# Nanobody swaps against an Actinomycetaceae GIY-YIG nuclease family protein

Target, a GIY-YIG nuclease family protein from Actinomycetaceae: MTYSDSTSLGQMNLKYLRFNVSQLKSISALIPERRRGIYILQFFNGEFYVGQAQNVVTRFAQHRHSHTNHHEAWDDIEKLWFMPVPQDLDLTRIENSEIRRFRESGKPLRNRALN

Starting nanobody, numbered sequentially along the chain: QVQLQESGGGLVQAGGSLRLSCAASGSISNVISMGWYRQAPGKQRELVAAIVNDDLTNYANSVKGRFTISRDNAANTVYLQMNSLKPEDTAVYYCNVYKYVGRYNSADYWGQGTQVTVSS

Structure prediction before any mutation:
Amino acid sequence: MTYSDSTSLGQMNLKYLRFNVSQLKSISALIPERRRGIYILQFFNGEFYVGQAQNVVTRFAQHRHSHTNHHEAWDDIEKLWFMPVPQDLDLTRIENSEIRRFRESGKPLRNRALN
Amino acid sequence: QVQLQESGGGLVQAGGSLRLSCAASGSISNVISMGWYRQAPGKQRELVAAIVNDDLTNYANSVKGRFTISRDNAANTVYLQMNSLKPEDTAVYYCNVYKYVGRYNSADYWGQGTQVTVSS
């Protein structure tokens, strides 16, 4: 087994599916069902964003447009991480727990703590 | 691929306690959540309690403060301690595992269920 630099972030590799920038254009084909869950955007500058979605494919497209001057939608995002979550579980509680873990680990977040 | 064995159900008087156990075996790597659902006659199955990511608990409002979910990671076993039981807790209780299967898929696995009956 080849261990990468992501092994120092081993909990994400154990908990989340990882999609590199080359895969993001095909994300709807790669996640055809069970699109509800927690996602993490990893940016090239080492920052992260933690979010929740009823449909991660649709939500990711919204993030692309919110970064937009359209021609640069993909430049900031290095990876998408996705953990599908059963329908009956509270996404907001899980998202808040993940945000707390990132802050306690010292990872820089783009999430607005006071918003 | 995953076998789930529940135990600990039975008949108990209102106000009493029971402890349910669910032992998981088979292909139990890459688990997202483990937990308990219940189904009373004529009603839809509902979440009771779940553990996500080994430590985050999620409870139905109707059981908060009375039920406690816990996990023995070494034994791949999840427990539901049920205190202050009420007749409305009467149901078949099902163990659930939600895990990754294959490259980008996930699925639920269910036990056969254990009956809990709370008499007044």
């Amino acid at each position: 087994m080849t261990y990468s630099d992501s092994t120092s972030l081993g909990q994400m590799n154990l908990k989340y599916l990882r999609f590199n920038v080359s895969q993001l254009k095909s994300i709807s084909a790669l996640i055809p069902e069970r699109r509800r869950g927690i996602y993490i955007l990893q940016f090239f500058n080492g920052e992260f964003y933690v979010g929740q979605a009823q449909n991660v494919v649709t939500r990711f497209a919204q993030h692309r447009h919110s970064h937009t001057n359209h021609h640069e939608a993909w430049d900031d995002i290095e990876k998408l991480w996705f953990m599908p979550v059963p329908q009956d579980l509270d996404l907001t509680r899980i998202e808040n727990s993940e945000i707390r873990r990132f802050r306690e680990s010292g990872k820089p977040l783009r999430n607005r703590a006071l918003n | 691929q995953v076998q789930l064995q529940e135990s600990g159900g039975g008949l108990v008087q209102a106000g009493g306690s029971l402890r349910l156990s669910c032992a998981a075996s088979g292909s139990i790597s890459n688990v997202i959540s483990m937990g308990w659902y219940r189904q009373a006659p004529g009603k839809q199955r509902e979440l009771v309690a779940a553990i996500v990511n080994d430590d985050l608990t999620n409870y139905a409002n109707s059981v908060k403060g009375r039920f406690t979910i816990s996990r023995d990671n070494a034994a791949n076993t999840v427990y539901l301690q049920m205190n202050s039981l009420k007749p409305e807790d009467t149901a078949v209780y099902y163990c659930n595992v939600y895990k990754y299967v294959g490259r980008y898929n996930s699925a639920d696995y269910w036990g056969q269920g254990t009956q809990v009956t709370v008499s007044s």

All structures and outcomes here were computed by a predictive model, and none was measured in an experiment.

## 1. Y98F

The binder's Y98, in CDR3, rested against target P84, V85 and P86. With phenylalanine there, the design was predicted to bind more tightly and became the parent sequence. F98 kept those contacts and added target R34, while binder Y100 stopped packing against target K15. Removing the hydroxyl probably suited this largely nonpolar patch.

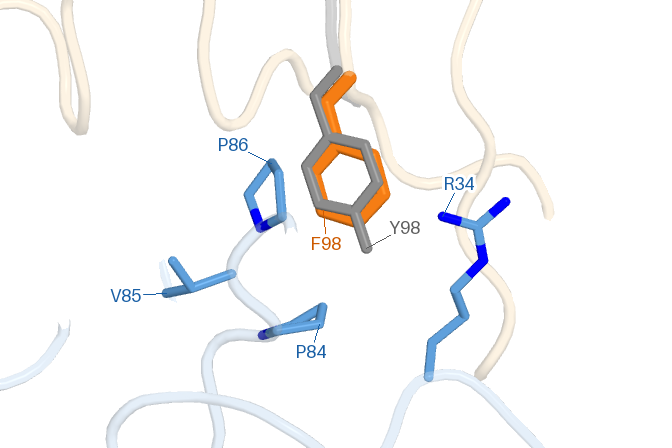
Y98F, with the old side chain in gray, the new one in orange, and target R34, P84, V85 and P86 in blue. Here and below, any dashes link polar atoms that lie close in one sampled model; a bond that most other predictions lack is treated as absent in the text.

## 2. S106G

S106 in CDR3 only grazed target R34 and P84. Predicted binding was weaker with glycine, and the swap was dropped. G106 made a backbone hydrogen bond to target R34, so the contacts did not explain the loss. Glycine may have left the loop too flexible.

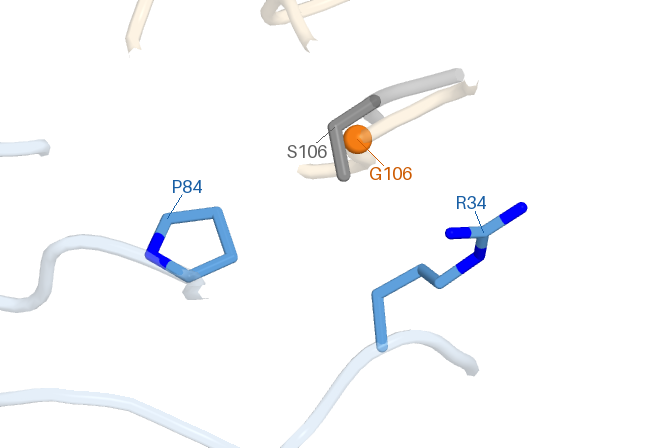
S106G beside target R34 and P84.

## 3. D54I+F98I

D54 in CDR2 formed a salt bridge with target K15, and binder F98 lay against target R34 and P84 through P86. The double swap ranked far lower than the parent sequence and was discarded. The model could not place this binder reliably. Losing the charge, the aromatic ring or both may have been responsible.

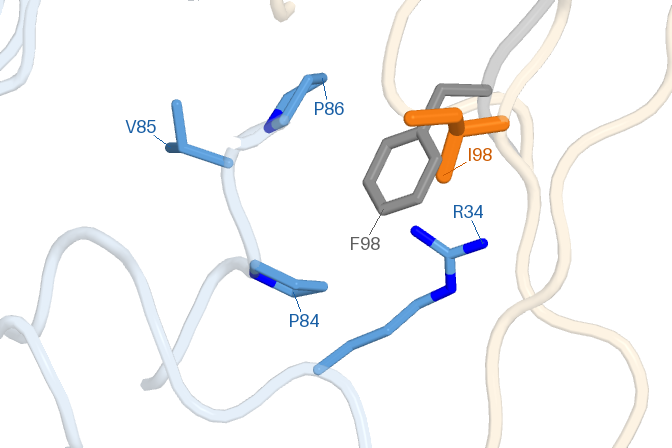
F98I with target R34, P84, V85 and P86.

## 4. Y104F

Y104 in CDR3 sat against target F19 and L30. Removing its hydroxyl left predicted binding about the same, and the parent sequence was kept. F104 held both contacts and also reached target L17, suggesting that the ring mattered more than the hydroxyl on this hydrophobic surface.

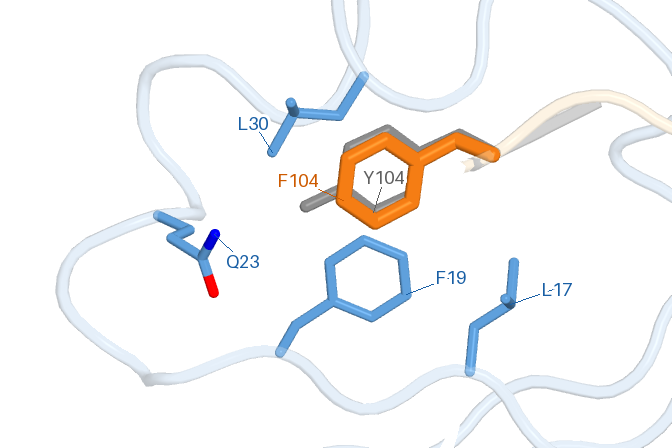
Y104F among target L17, F19, Q23 and L30.

## 5. F98D

This step put aspartate in place of the binder ring that covered target R34, P84, V85 and P86. By the model, the variant was far less likely to bind, so F98 stayed. No dependable bound arrangement emerged. Despite the nearby arginine, a small charged group was probably a poor substitute for a ring against proline and valine.

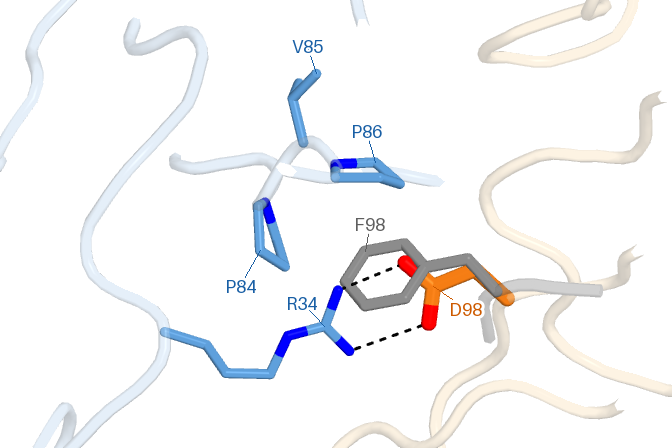
F98D near target R34 and P84 through P86.

## 6. Y100N

Y100 in CDR3 touched target L17 and P84 and hydrogen-bonded to the backbone of target K15. The asparagine variant ranked about level with the parent sequence and was not adopted. N100 lost target P84 but kept L17 and the hydrogen bond, while several contacts shifted elsewhere. Preserving that bond may have made the ring dispensable.

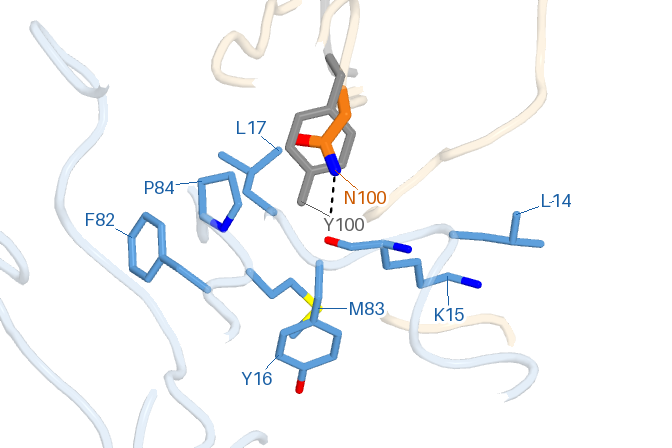
Y100N alongside target L14 through L17 and F82 through P84.

## 7. V52W

V52 in CDR2 was tucked against target M83 and L89. Tryptophan made predicted binding far weaker, and valine was retained. The model found no convincing placement for the variant. The large indole probably could not fit the space that valine occupied.

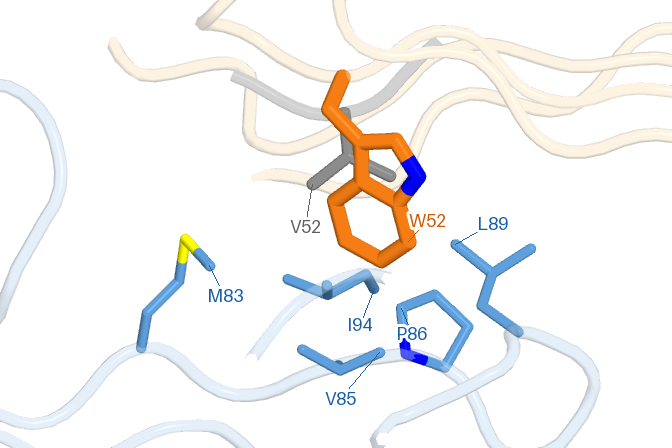
V52W laid onto the earlier design's pose, with target M83, V85, P86, L89 and I94.

## 8. S106D

Aspartate replaced binder S106, which lay just within reach of target R34 and P84. The design ranked far lower and was set aside. D106 packed against target R34 and formed a salt bridge with it, so the contacts did not account for the drop. The cost of partly burying a charge, or a change in loop shape, may have outweighed the pairing.

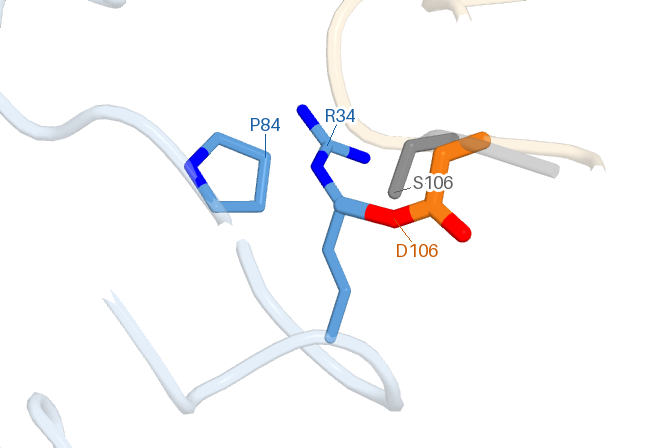
S106D next to target R34 and P84.

## 9. I32P+Y100N

I32 in CDR1 contacted target M83 and P84, while binder Y100 met target L17, P84 and the K15 backbone. The variant was predicted to bind far more weakly, and neither swap was kept. Both positions lost target P84, and binder R103 came near the like-charged target R18, although a similar pairing of binder K64 with target R93 disappeared. Since Y100N alone had been neutral, I32P was the likely cause, by itself or in combination, perhaps through lost packing or a constrained backbone.

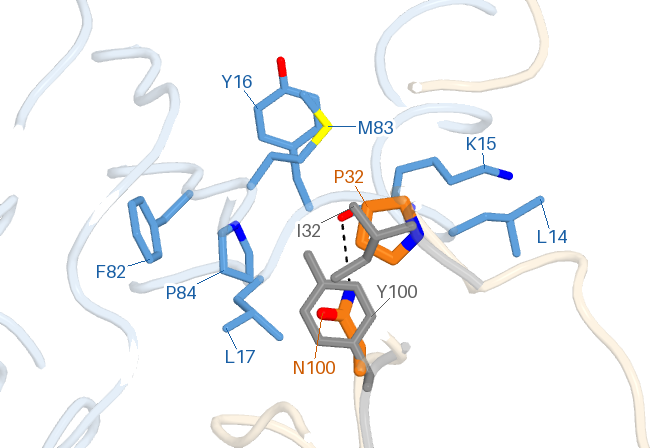
I32P+Y100N with target L14 through L17 and F82 through P84.

## 10. A107S

A107 in CDR3 made only glancing contact with target R34. Predicted binding was essentially unchanged with serine, and the parent sequence stood. S107 brushed the same arginine just as lightly, so its hydroxyl apparently added little at this edge of the interface.

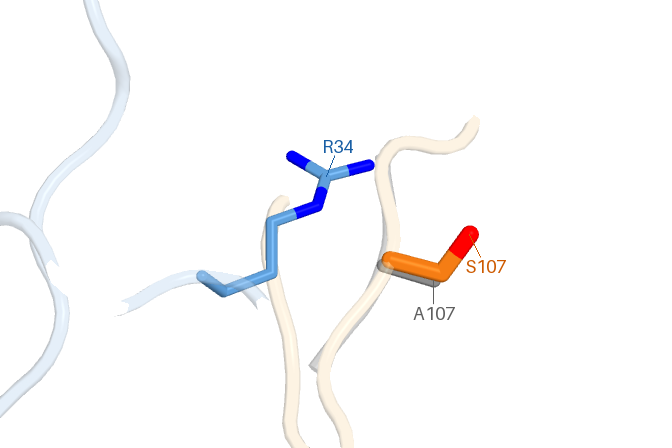
A107S beside target R34.

## 11. Y100D

This step exchanged binder Y100, with its contacts to target L17, P84 and the K15 backbone, for aspartate. The model rated the design far less likely to bind, and it was dropped. D100 only skimmed target L17 and lacked the hydrogen bond. Because the similarly sized asparagine had been tolerated, the missing bond or the added charge seemed a likelier cause than the missing ring.

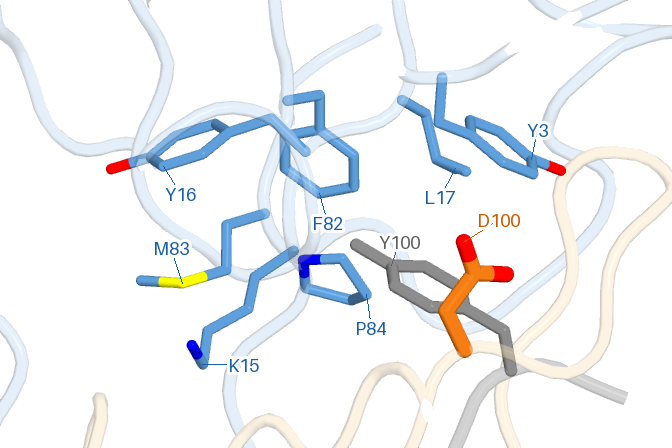
Y100D with target Y3, K15 through L17 and F82 through P84.

## 12. V52G

Glycine removed the side chain with which binder V52 met target M83 and L89. Predicted binding was far weaker, so V52 remained. The variant had no reliably modelled position on the target. Together with the tryptophan result, this suggested that the site needed a nonpolar side chain of moderate size.

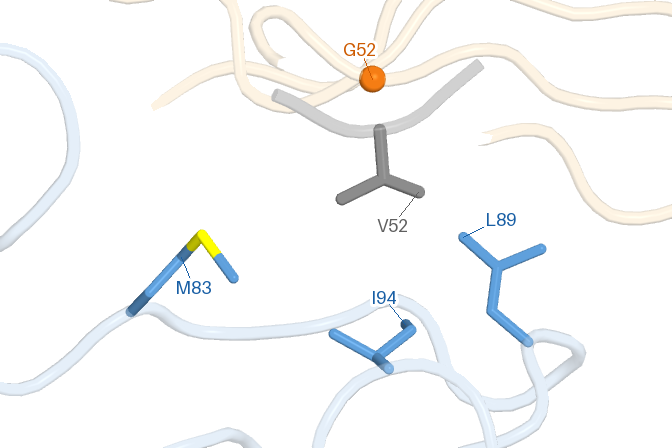
V52G superimposed on the earlier design's pose, with target M83, L89 and I94.

## 13. S33F

S33 in CDR1 scarcely reached target P86. The phenylalanine variant ranked lower and was not carried forward. F33 packed against target V85, P86 and L89, but binder N53 lost target M83, and binder R71 approached the like-charged target K15. Accommodating the ring may have disturbed the surrounding fit.

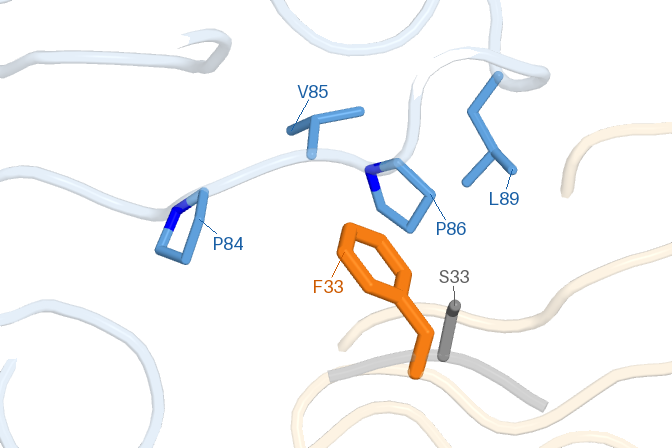
S33F against target P84, V85, P86 and L89.

## 14. D54E+N58F

In CDR2, D54 was salt-bridged to target K15, while N58 touched target L89 and hydrogen-bonded to the backbone of target D90. The double variant was predicted to bind more tightly and became the parent sequence.

F58 spread across target L89, D90, R93 and I94, whereas E54 had no consistent partner. Binder N53 lost target K15 and M83, and binder K64 no longer sat near the like-charged target R93. Broader packing or reduced repulsion could have helped, but neither swap was tested alone.

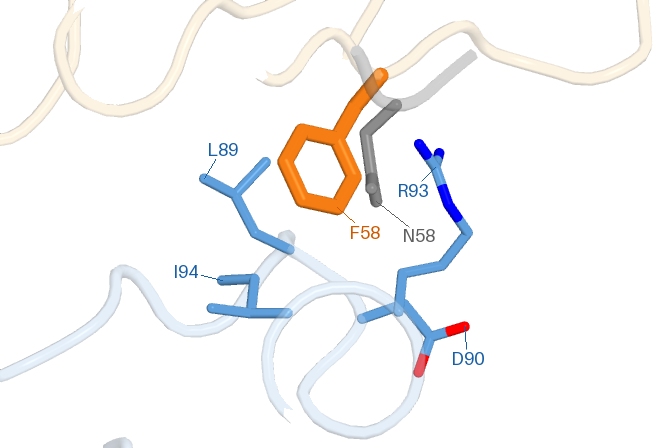
N58F with target L89, D90, R93 and I94.

## 15. F58E

Glutamate replaced binder F58, whose ring lay over target L89, D90, R93 and I94. The ranking hardly moved, and F58 was kept. E58 contacted target L89 and D90 and restored the hydrogen bond to the D90 backbone. Binder E54 gained a salt bridge with target K15, while binder Y37 lost its hydrogen bond to target D88. The polar gains may have offset the losses, and a ring did not appear essential here.

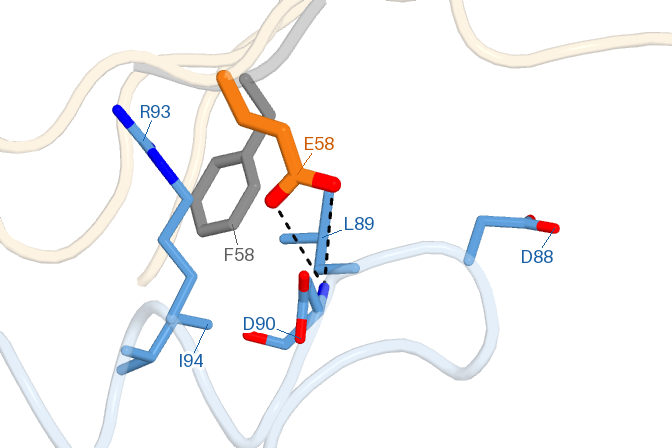
F58E near target D88, L89, D90, R93 and I94.

## 16. N53G

N53 in CDR2 leaned on target N13 and L14. With glycine, the design ranked higher and took over as the parent sequence. G53 touched those residues only faintly, and binder D55 lost its salt bridge with target R101, so the contacts offered no explanation. Glycine may have relieved crowding or backbone strain in the CDR2 turn.

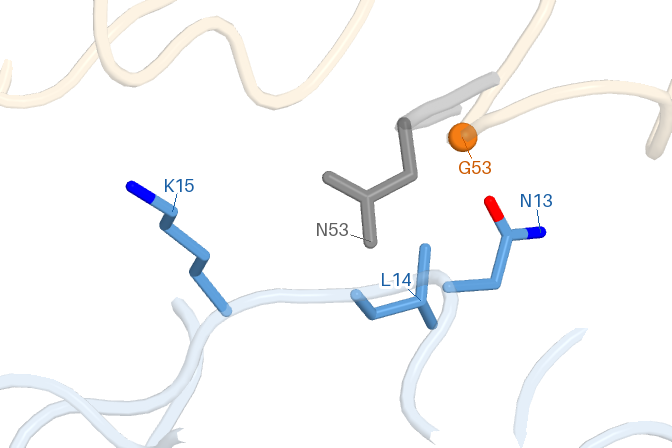
N53G beside target N13, L14 and K15.

## 17. G102W

G102 in CDR3 was in marginal contact with target Y3. The tryptophan variant was about as likely to bind, by the model, and was not adopted. W102 found no lasting contact with the target, probably because its side chain pointed into solvent.

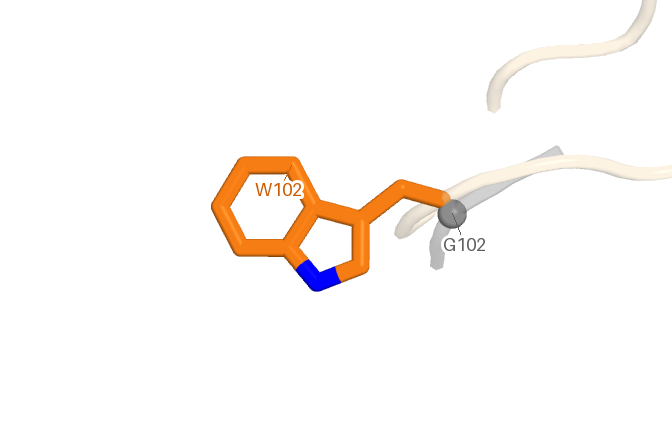
G102W, with no target residue close enough to be drawn.

## 18. N30D

N30 in CDR1 rested on target Y3 and hydrogen-bonded to target K15. Predicted binding held roughly steady with aspartate, leaving the parent sequence in place. D30 formed a salt bridge with target K15 and traded target Y3 for M1, which binder Y100 also reached. One polar link to the lysine seemed about as useful as the other.

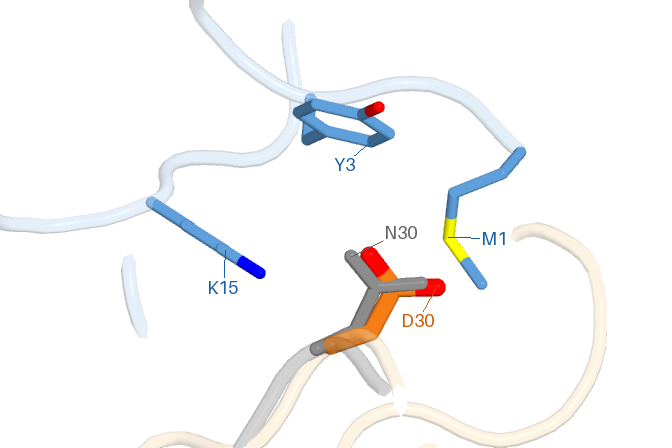
N30D with target M1, Y3 and K15.

## 19. Y100W

Binder Y100 now packed against target Y3, K15, L17 and P84, still hydrogen-bonding to the K15 backbone. Tryptophan ranked about the same, and tyrosine was retained. W100 kept the bond and lay against target L17, F82 and P84, while binder Y104 gained target L17. Across the single swaps at this position, the outcome appeared to follow the hydrogen bond more than side-chain size.

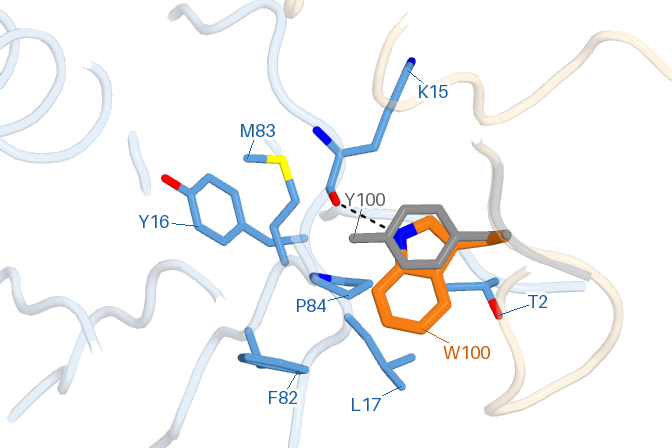
Y100W among target T2, K15 through L17 and F82 through P84.

## The final design and what the predictions favored

The best design was the parent sequence from step 16, carrying N53G+D54E+N58F+Y98F. It ranked far higher than the starting nanobody, and its interface was modelled with confidence.

Final sequence: QVQLQESGGGLVQAGGSLRLSCAASGSISNVISMGWYRQAPGKQRELVAAIVGEDLTFYANSVKGRFTISRDNAANTVYLQMNSLKPEDTAVYYCNVFKYVGRYNSADYWGQGTQVTVSS

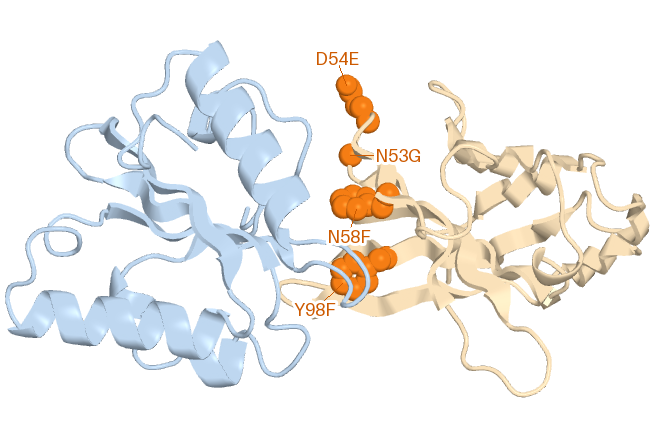
The whole final complex, with the target in pale blue, the binder in pale orange and the side chains that differ from the start as orange spheres.

The predictions favored a binder that covered the target's nonpolar surfaces with closely fitting side chains. Against target P84 through P86, phenylalanine was the best residue tried at binder position 98, with binder I32 alongside on target M83 and P84. Position 52 favored valine over either extreme of size. Position 100 accepted tyrosine, asparagine or tryptophan, each hydrogen-bonded to the target K15 backbone, and either tyrosine or phenylalanine at 104 suited target F19 and L30.

In CDR2, the model preferred glycine at 53 and the pair E54 and F58, though glutamate served about equally at 58. Binder Y37, L47 and A50 covered target D88 and L89, and binder D108 paired with target R34, but these positions were never varied. The swaps tried at binder positions 30, 102 and 107 made little difference.

The predictions argued against aspartate at binder positions 98, 100 or 106, glycine or tryptophan at 52, glycine at 106, phenylalanine at 33 and probably proline at 32. Overall, they favored preserving the nonpolar fit and the backbone hydrogen bond over simply adding bulk or salt bridges.